Engineer: The target is a DUF3757 domain-containing protein from Pseudomonadaceae.

Target sequence: MNKGCFLRIGLLFAVFWSQGAAAYELQCPTYVDVESPGVVSAPEGWVAKSRRNKLRVEGLGLVLGPPEELADLKLEPFLLDGKERDGWRELNGLIDNELGLWLVCRYSGDYVVLTKKLDRPVQACWIEEDVRTGPRPYTLYCKPAESPDDTGTGQ

Starting minibinder: MKLKDYKLEPNKRIFLSSKDEKKLYKLAKKLMPNPDRFSPKAIVKVLKAKFKDATPEQEKILEEILEILQKA

Structure prediction before any mutation:
Amino acid sequence: MNKGCFLRIGLLFAVFWSQGAAAYELQCPTYVDVESPGVVSAPEGWVAKSRRNKLRVEGLGLVLGPPEELADLKLEPFLLDGKERDGWRELNGLIDNELGLWLVCRYSGDYVVLTKKLDRPVQACWIEEDVRTGPRPYTLYCKPAESPDDTGTGQ
Amino acid sequence: MKLKDYKLEPNKRIFLSSKDEKKLYKLAKKLMPNPDRFSPKAIVKVLKAKFKDATPEQEKILEEILEILQKA
């Protein structure tokens, strides 16, 4: 048997560590609690009522910040590491523009959302083919940026 | 008015006809890499940030983009 099993295991761990950080994942909360929204003014003779106090996530997207401007990035198919993904490619260049990249989780179209700024540079992000089902619904997966030169100087 | 002075309305997207959207992306491709990654509003944000001091040739393209936006 090979006497170098410990060294080969050690080399595999070193290769694993040198491949960089783990994949970046953000999952939208499945539910949000809301106060019953009030109508600012009801038409004469009408009484507003609202009973919904919990909303389920129904959408996920990326926006170029600030998120209230609704500057969406387009969800499109692309190849990542030889596999077709649905998501967002070539994201590194956005770091240069002050704008920031934000996950948006939608609970009633654009009227009830949660937003979270990505806290590290990424080169691509994707979602699972069926984002609504499975063990990790409405989860954003991102490949971290390796260096600033990955954005467009990959000569 | 120049594109750098065009104000983006909060809480609204830019909605364009299919024809105008295609024209926007053709024009944007002359100024930035792979504009198809972006919605029309995201394109405008990137162009405003990148072209504060555009050349005359770039400014002509930005003017055509502004004309599309003012129709929306």
């Amino acid at each position: 048997m090979n006497k170098g099993c410990f060294l080969r295991i050690g080399l595999l761990f070193a290769v694993f560590w040198s491949q960089g950080a783990a994949a970046y994942e953000l999952q939208c909360p499945t539910y949000v609690d809301v106060e019953s929204p009030g109508v600012v003014s009801a038409p004469e003779g009408w009484v507003a009522k609202s009973r919904r106090n919990k909303l389920r996530v129904e959408g996920l997207g990326l926006v170029l910040g600030p998120p209230e401007e609704l500057a969406d990035l387009k969800l499109e198919p692309f190849l990542l590491d030889g596999k077709e993904r649905d998501g967002w490619r070539e994201l590194n260049g956005l770091i240069d523009n002050e704008l920031g990249l934000w996950l948006v989780c939608r609970y009633s179209g654009d009227y009830v959302v949660l937003t979270k700024k990505l806290d590290r540079p990424v080169q691509a992000c994707w979602i699972e083919e069926d984002v609504r089902t499975g063990p990790r619904p409405y989860t954003l997966y991102c490949k971290p940026a390796e260096s600033p030169d990955d954005t467009g100087t990959g000569q | 008015m120049k594109l750098k002075d065009y104000k983006l309305e909060p809480n609204k997207r830019i909605f364009l006809s299919s024809k105008d959207e295609k024209k926007l992306y053709k024009l944007a491709k002359k100024l930035m890499p792979n504009p198809d990654r972006f919605s029309p509003k995201a394109i405008v944000k990137v162009l405003k940030a990148k072209f504060k001091d555009a050349t005359p040739e770039q400014e002509k393209i930005l003017e055509e983009i502004l004309e599309i936006l003012q129709k929306a």

Analyst: All structures and binding effects here are computed predictions, with no experimental test behind them.

Engineer: What happens with Arg37Tyr/Ala42Met in the binder?

Analyst: Predicted affinity falls sharply. Originally, the binder's loop residue Arg37 hydrogen-bonds to the backbones of target Lys74 and Glu90, while Ala42, in binder helix 2, rests against target Ala71. The mutant has no reliable modeled placement, so its contacts are unknown, and either mutation could be responsible.

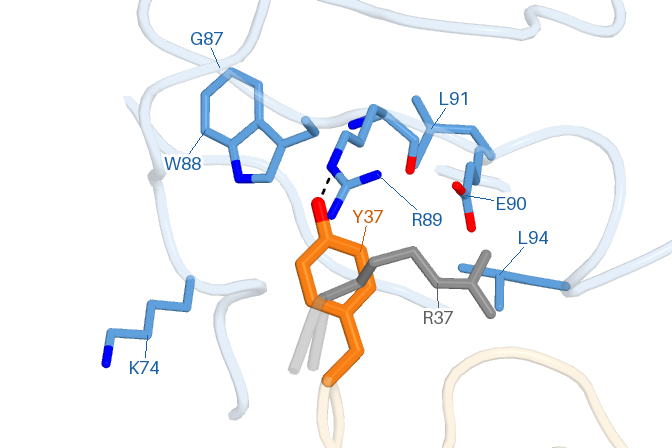
Binder Arg37Tyr, with the old side chain gray, the new one orange, and target residues including Lys74, Arg89 and Glu90 blue. Each close-up shows one of several predicted models, with close polar atoms joined by dashes; only those that persist from model to model count as bonds in the text.

Engineer: How does Asp36Glu/Val46Phe compare with the start?

Analyst: It comes out behind in the prediction. Binder loop position 36 only grazes target Lys74 and Glu76 with either acid. In helix 2, the binder's Phe46 reaches target Leu94, where valine merely brushed target Leu64. However, hydrogen bonds to the target's Gly65 and Glu90 backbones disappear, perhaps because the ring shifts the fit.

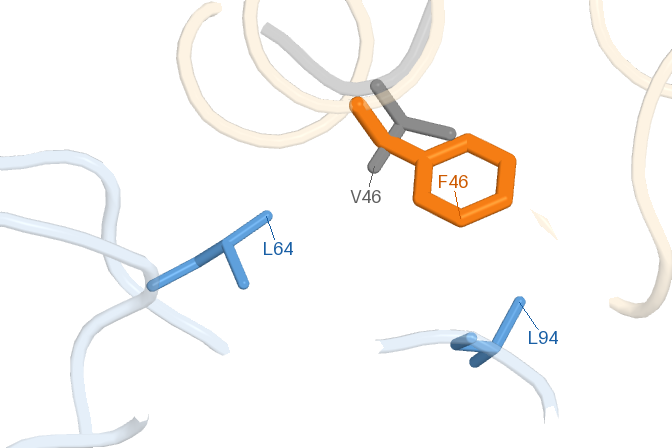
Binder Val46Phe beside target Leu64 and Leu94.

Engineer: And Asn11Asp/Val46Ile?

Analyst: That is predicted to be neutral, so the start remains the running best. Binder loop residue 11 bonds to target Glu68 backbone to backbone, which aspartate preserves. The binder's Ile46 sits more snugly against target Leu64, but its Lys45 loses the bond to target Gly65.

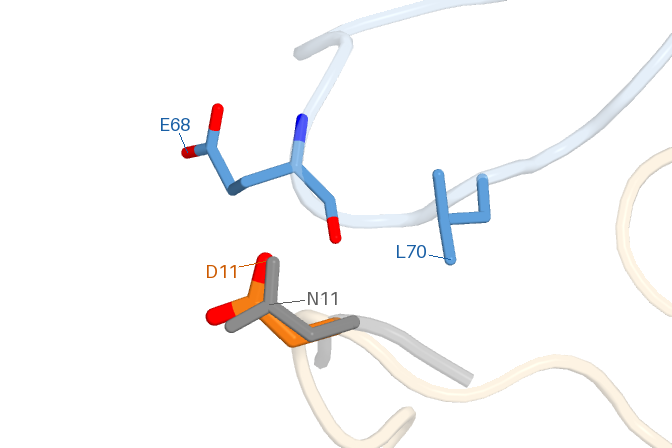
Binder Asn11Asp with target Glu68 and Leu70.

Engineer: What about Arg13Gly/Arg37His?

Analyst: The pair is predicted to be strongly deleterious, leaving no dependable binding arrangement. The binder's loop residue Arg13 had lain against target Leu70 and formed salt bridges with target Asp72 and Asp110. Glycine offers neither reach nor charge, a plausible cause, though histidine at 37 may also contribute.

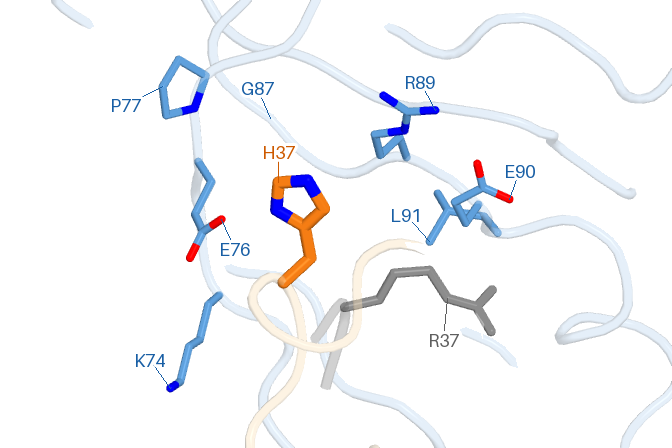
Binder Arg37His near target Lys74, Glu76, Arg89 and Glu90.

Engineer: What does Glu9Gln/Arg37Glu do?

Analyst: Predicted affinity rises, and this design becomes the running best. The binder's Glu37 keeps the backbone bond with target Lys74, and trades arginine's contacts with target Glu90 for packing against Trp88 and a bond to the Arg89 backbone. Binder loop position 9 has no lasting contact before or after, but removing its negative charge might suit this acid-rich site. Neither mutation can be credited alone.

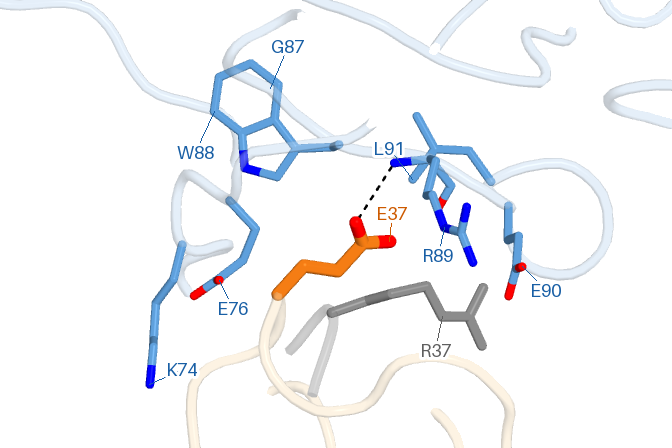
Binder Arg37Glu among target Lys74, Trp88, Arg89 and Glu90.

Engineer: From there, how does Lys12Leu/Glu37Tyr fare?

Analyst: It lands far behind in the prediction. The binder's Tyr37 holds the backbone bond with target Lys74, leans on target Glu76 and Arg89, and hydrogen-bonds to the latter, but gives up target Trp88. Binder loop residue 12 stays at the fringe, near target Glu69 and Leu70. These contacts don't explain so large a drop.

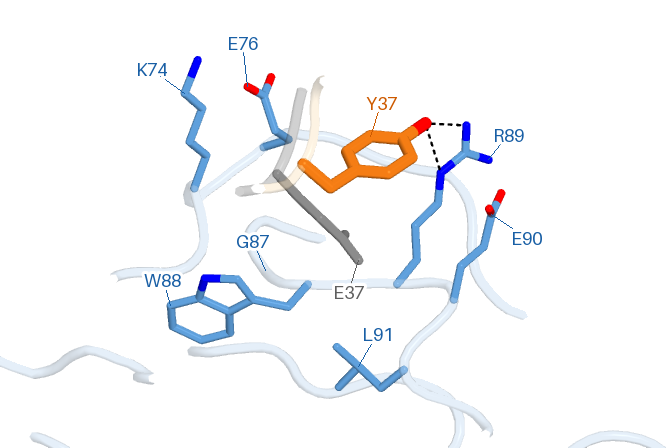
Binder Glu37Tyr with target Lys74, Glu76, Trp88 and Arg89.

Engineer: And Glu37Arg/Lys48Arg?

Analyst: This is predicted to stabilize the complex, giving a new running best. The binder's restored Arg37 leaves target Trp88 and bonds to the backbones of target Lys74, Arg89 and Glu90. Binder Leu8 now meets target Glu69, and binder Lys45 bonds to target Gly65. Position 48, in binder helix 2, makes no persistent contact with either side chain. Only Glu9Gln/Lys48Arg now separates this design from the start, which suggests an indirect benefit.

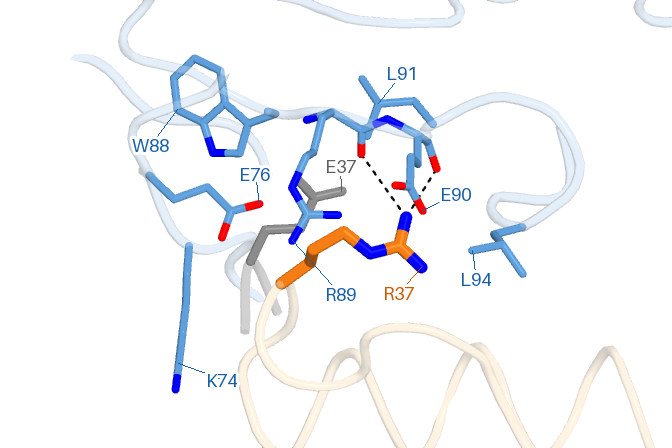
Binder Glu37Arg alongside target Lys74, Arg89 and Glu90.

Engineer: What comes of adding Asn34Trp/Lys50Val?

Analyst: Predicted affinity falls. The binder's loop residue Asn34 had hydrogen-bonded to target Glu90, whereas tryptophan just lies against it. Binder position 50, in helix 2, stays off the interface. The binder also loses Leu8's contact with target Glu69 and Arg37's bond to target Arg89, so the bulky ring may disturb its loop.

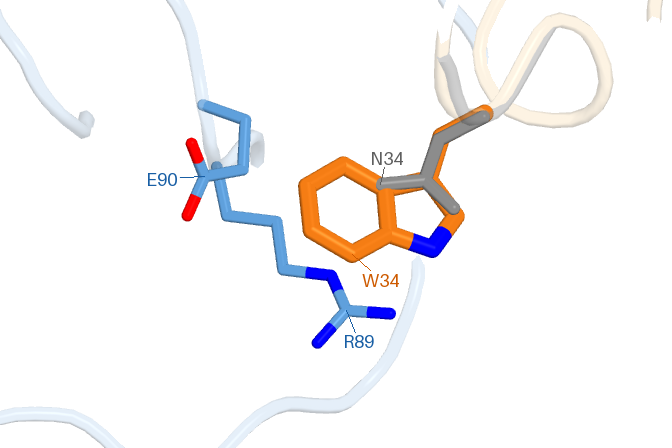
Binder Asn34Trp next to target Arg89 and Glu90.

Engineer: How about Asn11Arg/Lys41Trp?

Analyst: It is predicted to destabilize the complex greatly. Binder residue 11 loses its backbone bond with target Glu68. In binder helix 2, Lys41 had touched target Glu69 and Ala71 and bonded to the Glu69 backbone; tryptophan lies against target Leu70 and Ala71 without that bond. Either larger side chain might push this target loop out of alignment with the binder.

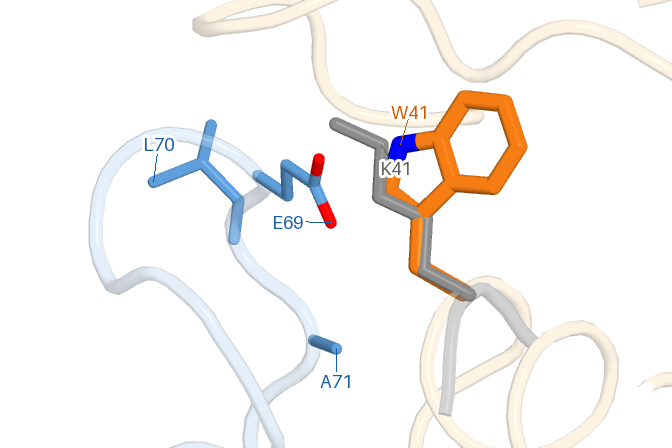
Binder Lys41Trp with target Glu69, Leu70 and Ala71.

Engineer: What is the result of Arg37Glu/Val46Leu?

Analyst: The design comes out behind in the prediction. The binder's Glu37 again meets target Trp88, and its Leu46 nestles among target Leu64, Leu94 and Ile95. Yet binder residues 34 and 37 both lose their bonds to target Glu90. Glu37 was part of an earlier predicted gain, so its effect may depend on context, or leucine may be the costly change despite its added packing.

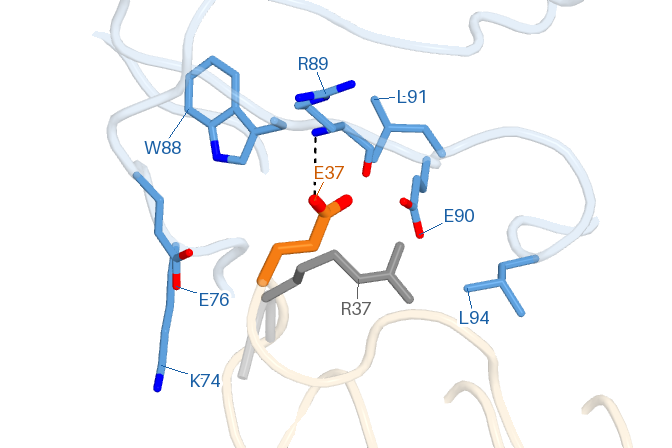
Binder Arg37Glu near target Lys74, Trp88, Arg89 and Glu90.

Engineer: And Ala42Thr/Ala49Glu, both in helix 2?

Analyst: Predicted affinity falls steeply, and the binder cannot be placed with confidence. Its Ala42 had fitted against target Ala71, while its Ala49 skimmed target Asp96. Branched threonine could crowd the first spot, and glutamate could repel the aspartate at the second, but both are inferences.

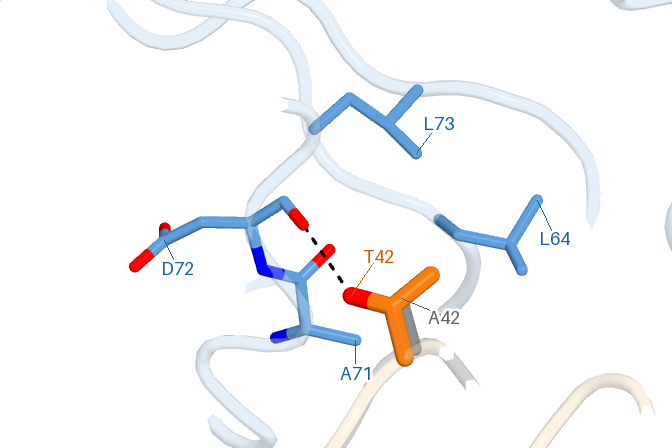
Binder Ala42Thr among target Leu64, Ala71, Asp72 and Leu73.

Engineer: Where does Tyr25Thr/Lys52Arg stand?

Analyst: It is predicted to be deleterious. Tyr25, in binder helix 1, had hydrogen-bonded to target Lys74, which threonine is probably too short to reach. Binder loop residue 52 has no steady partner either way. Binder Glu21 gains a salt bridge to target Lys74, but binder Leu8 parts from target Glu69, and the bond to target Gly65 is lost.

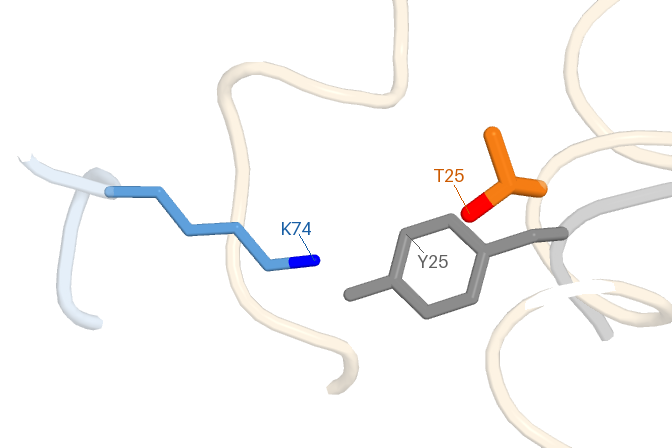
Binder Tyr25Thr and target Lys74.

Engineer: What happens with Arg13Asn/Arg37Asp?

Analyst: The prediction puts it far behind. The binder's Asp37 forms a salt bridge with target Arg89, replacing bonds to the target's Arg89 and Glu90 backbones. Binder Asn13 hardly reaches target Leu70, and the salt bridges to target Asp72 and Asp110 vanish. Their loss is a likely cause, though the mutations aren't separated.

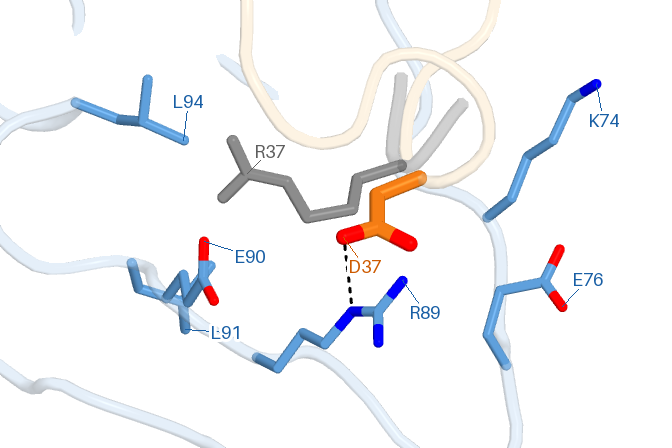
Binder Arg37Asp beside target Lys74, Arg89 and Glu90.

Engineer: And with Leu8Tyr/Arg37Lys?

Analyst: Predicted affinity falls a long way. The binder's loop residue Tyr8 keeps leucine's contact with target Glu69 and adds a hydrogen bond. Binder Lys37 retains the positive charge and the bonds to target Lys74 and Glu90, but misses the target's Arg89 backbone. Arginine's broader tip may bridge carbonyls better, though this small contact change hardly accounts for the size of the drop.

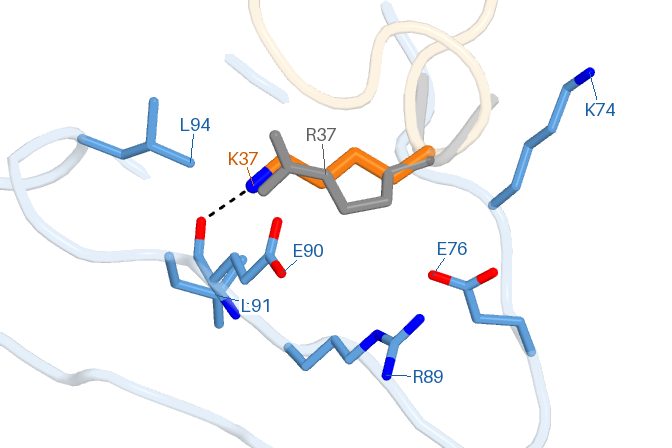
Binder Arg37Lys with target Lys74, Arg89 and Glu90.

Engineer: How does Arg13Met/Ala42Val do?

Analyst: It is predicted to be highly deleterious, with no trustworthy model of the complex. Methionine at binder position 13 is long but cannot form arginine's salt bridges with target Asp72 and Asp110. Valine adds bulk where binder Ala42 met target Ala71. Either could undermine the fit.

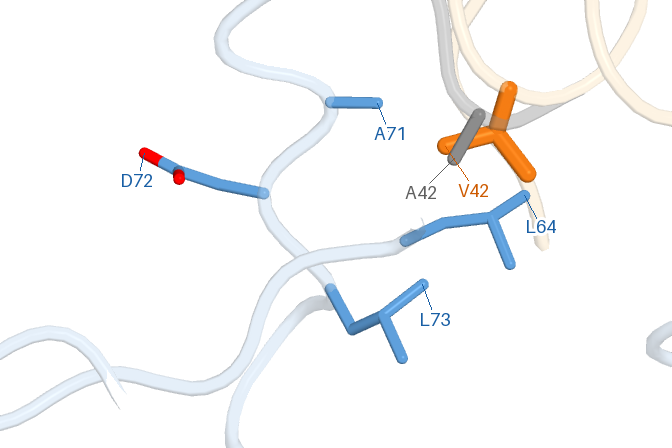
Binder Ala42Val near target Leu64, Ala71, Asp72 and Leu73.

Engineer: What about Ser18Pro/Lys41Ala?

Analyst: The pair is predicted to be beneficial and becomes the running best. The binder's Ala41 keeps the contact with target Ala71 while giving up lysine's packing and hydrogen bond at target Glu69. Binder Pro10 now settles against target Glu68, and binder Asn34 loses its bond to target Glu90. Position 18, in binder helix 1, remains without a stable contact. A smaller residue at 41 may ease the approach, or proline may stiffen the binder locally; the contacts don't decide between them.

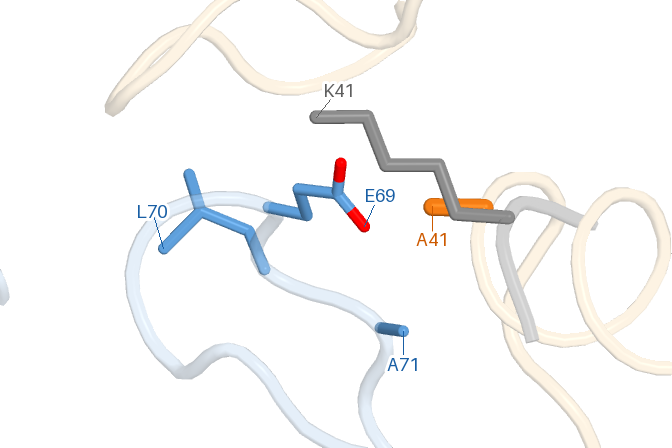
Binder Lys41Ala beside target Glu69, Leu70 and Ala71.

Engineer: Which design is best overall?

Analyst: That one, carrying Glu9Gln/Ser18Pro/Lys41Ala/Lys48Arg. It comes out far ahead of the start in the prediction, with a confidently modeled interface.

Final sequence: MKLKDYKLQPNKRIFLSPKDEKKLYKLAKKLMPNPDRFSPAAIVKVLRAKFKDATPEQEKILEEILEILQKA

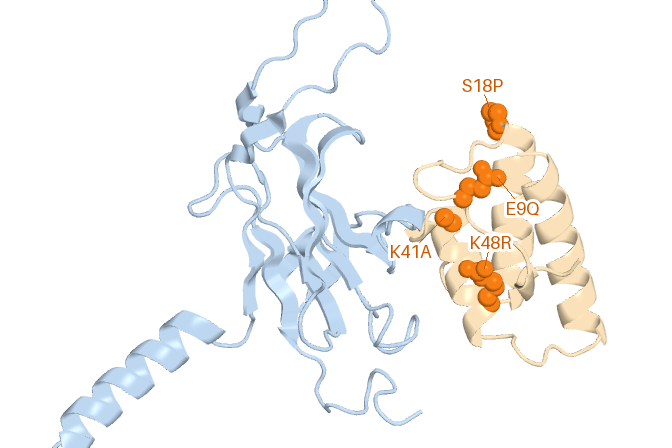
The final complex, with the target pale blue, the binder pale orange, and side chains that differ from the start as orange spheres.

Engineer: So what does this target want from a binder?

Analyst: The predictions favor backbone pairing, with binder residues 11, 39 and 37 meeting target Glu68, Asp72 and Lys74, respectively. Around that, long positive side chains meet acids: binder Arg13 pairs with target Asp72 and Asp110, Lys45 with target Glu69, and Arg37 with target Glu90. The binder's Tyr25 reaches target Lys74, and its hydrophobic Phe38 covers target Leu73 and Leu94. Binder positions 38, 39 and 45 are never varied, so their roles rest on modeled contacts alone.

On the binder, the predictions also favor small alanines at 41 and 42, facing target Ala71, and arginine at 37, where glutamate can also serve. Valine or isoleucine suits 46. They disfavor designs that replace Arg13, enlarge Ala42, shorten Tyr25, or place tryptophan at 34 or 41, phenylalanine or leucine at 46, or tyrosine, histidine, aspartate or lysine at 37. Every design changes two residues together, so each single-position preference remains an inference.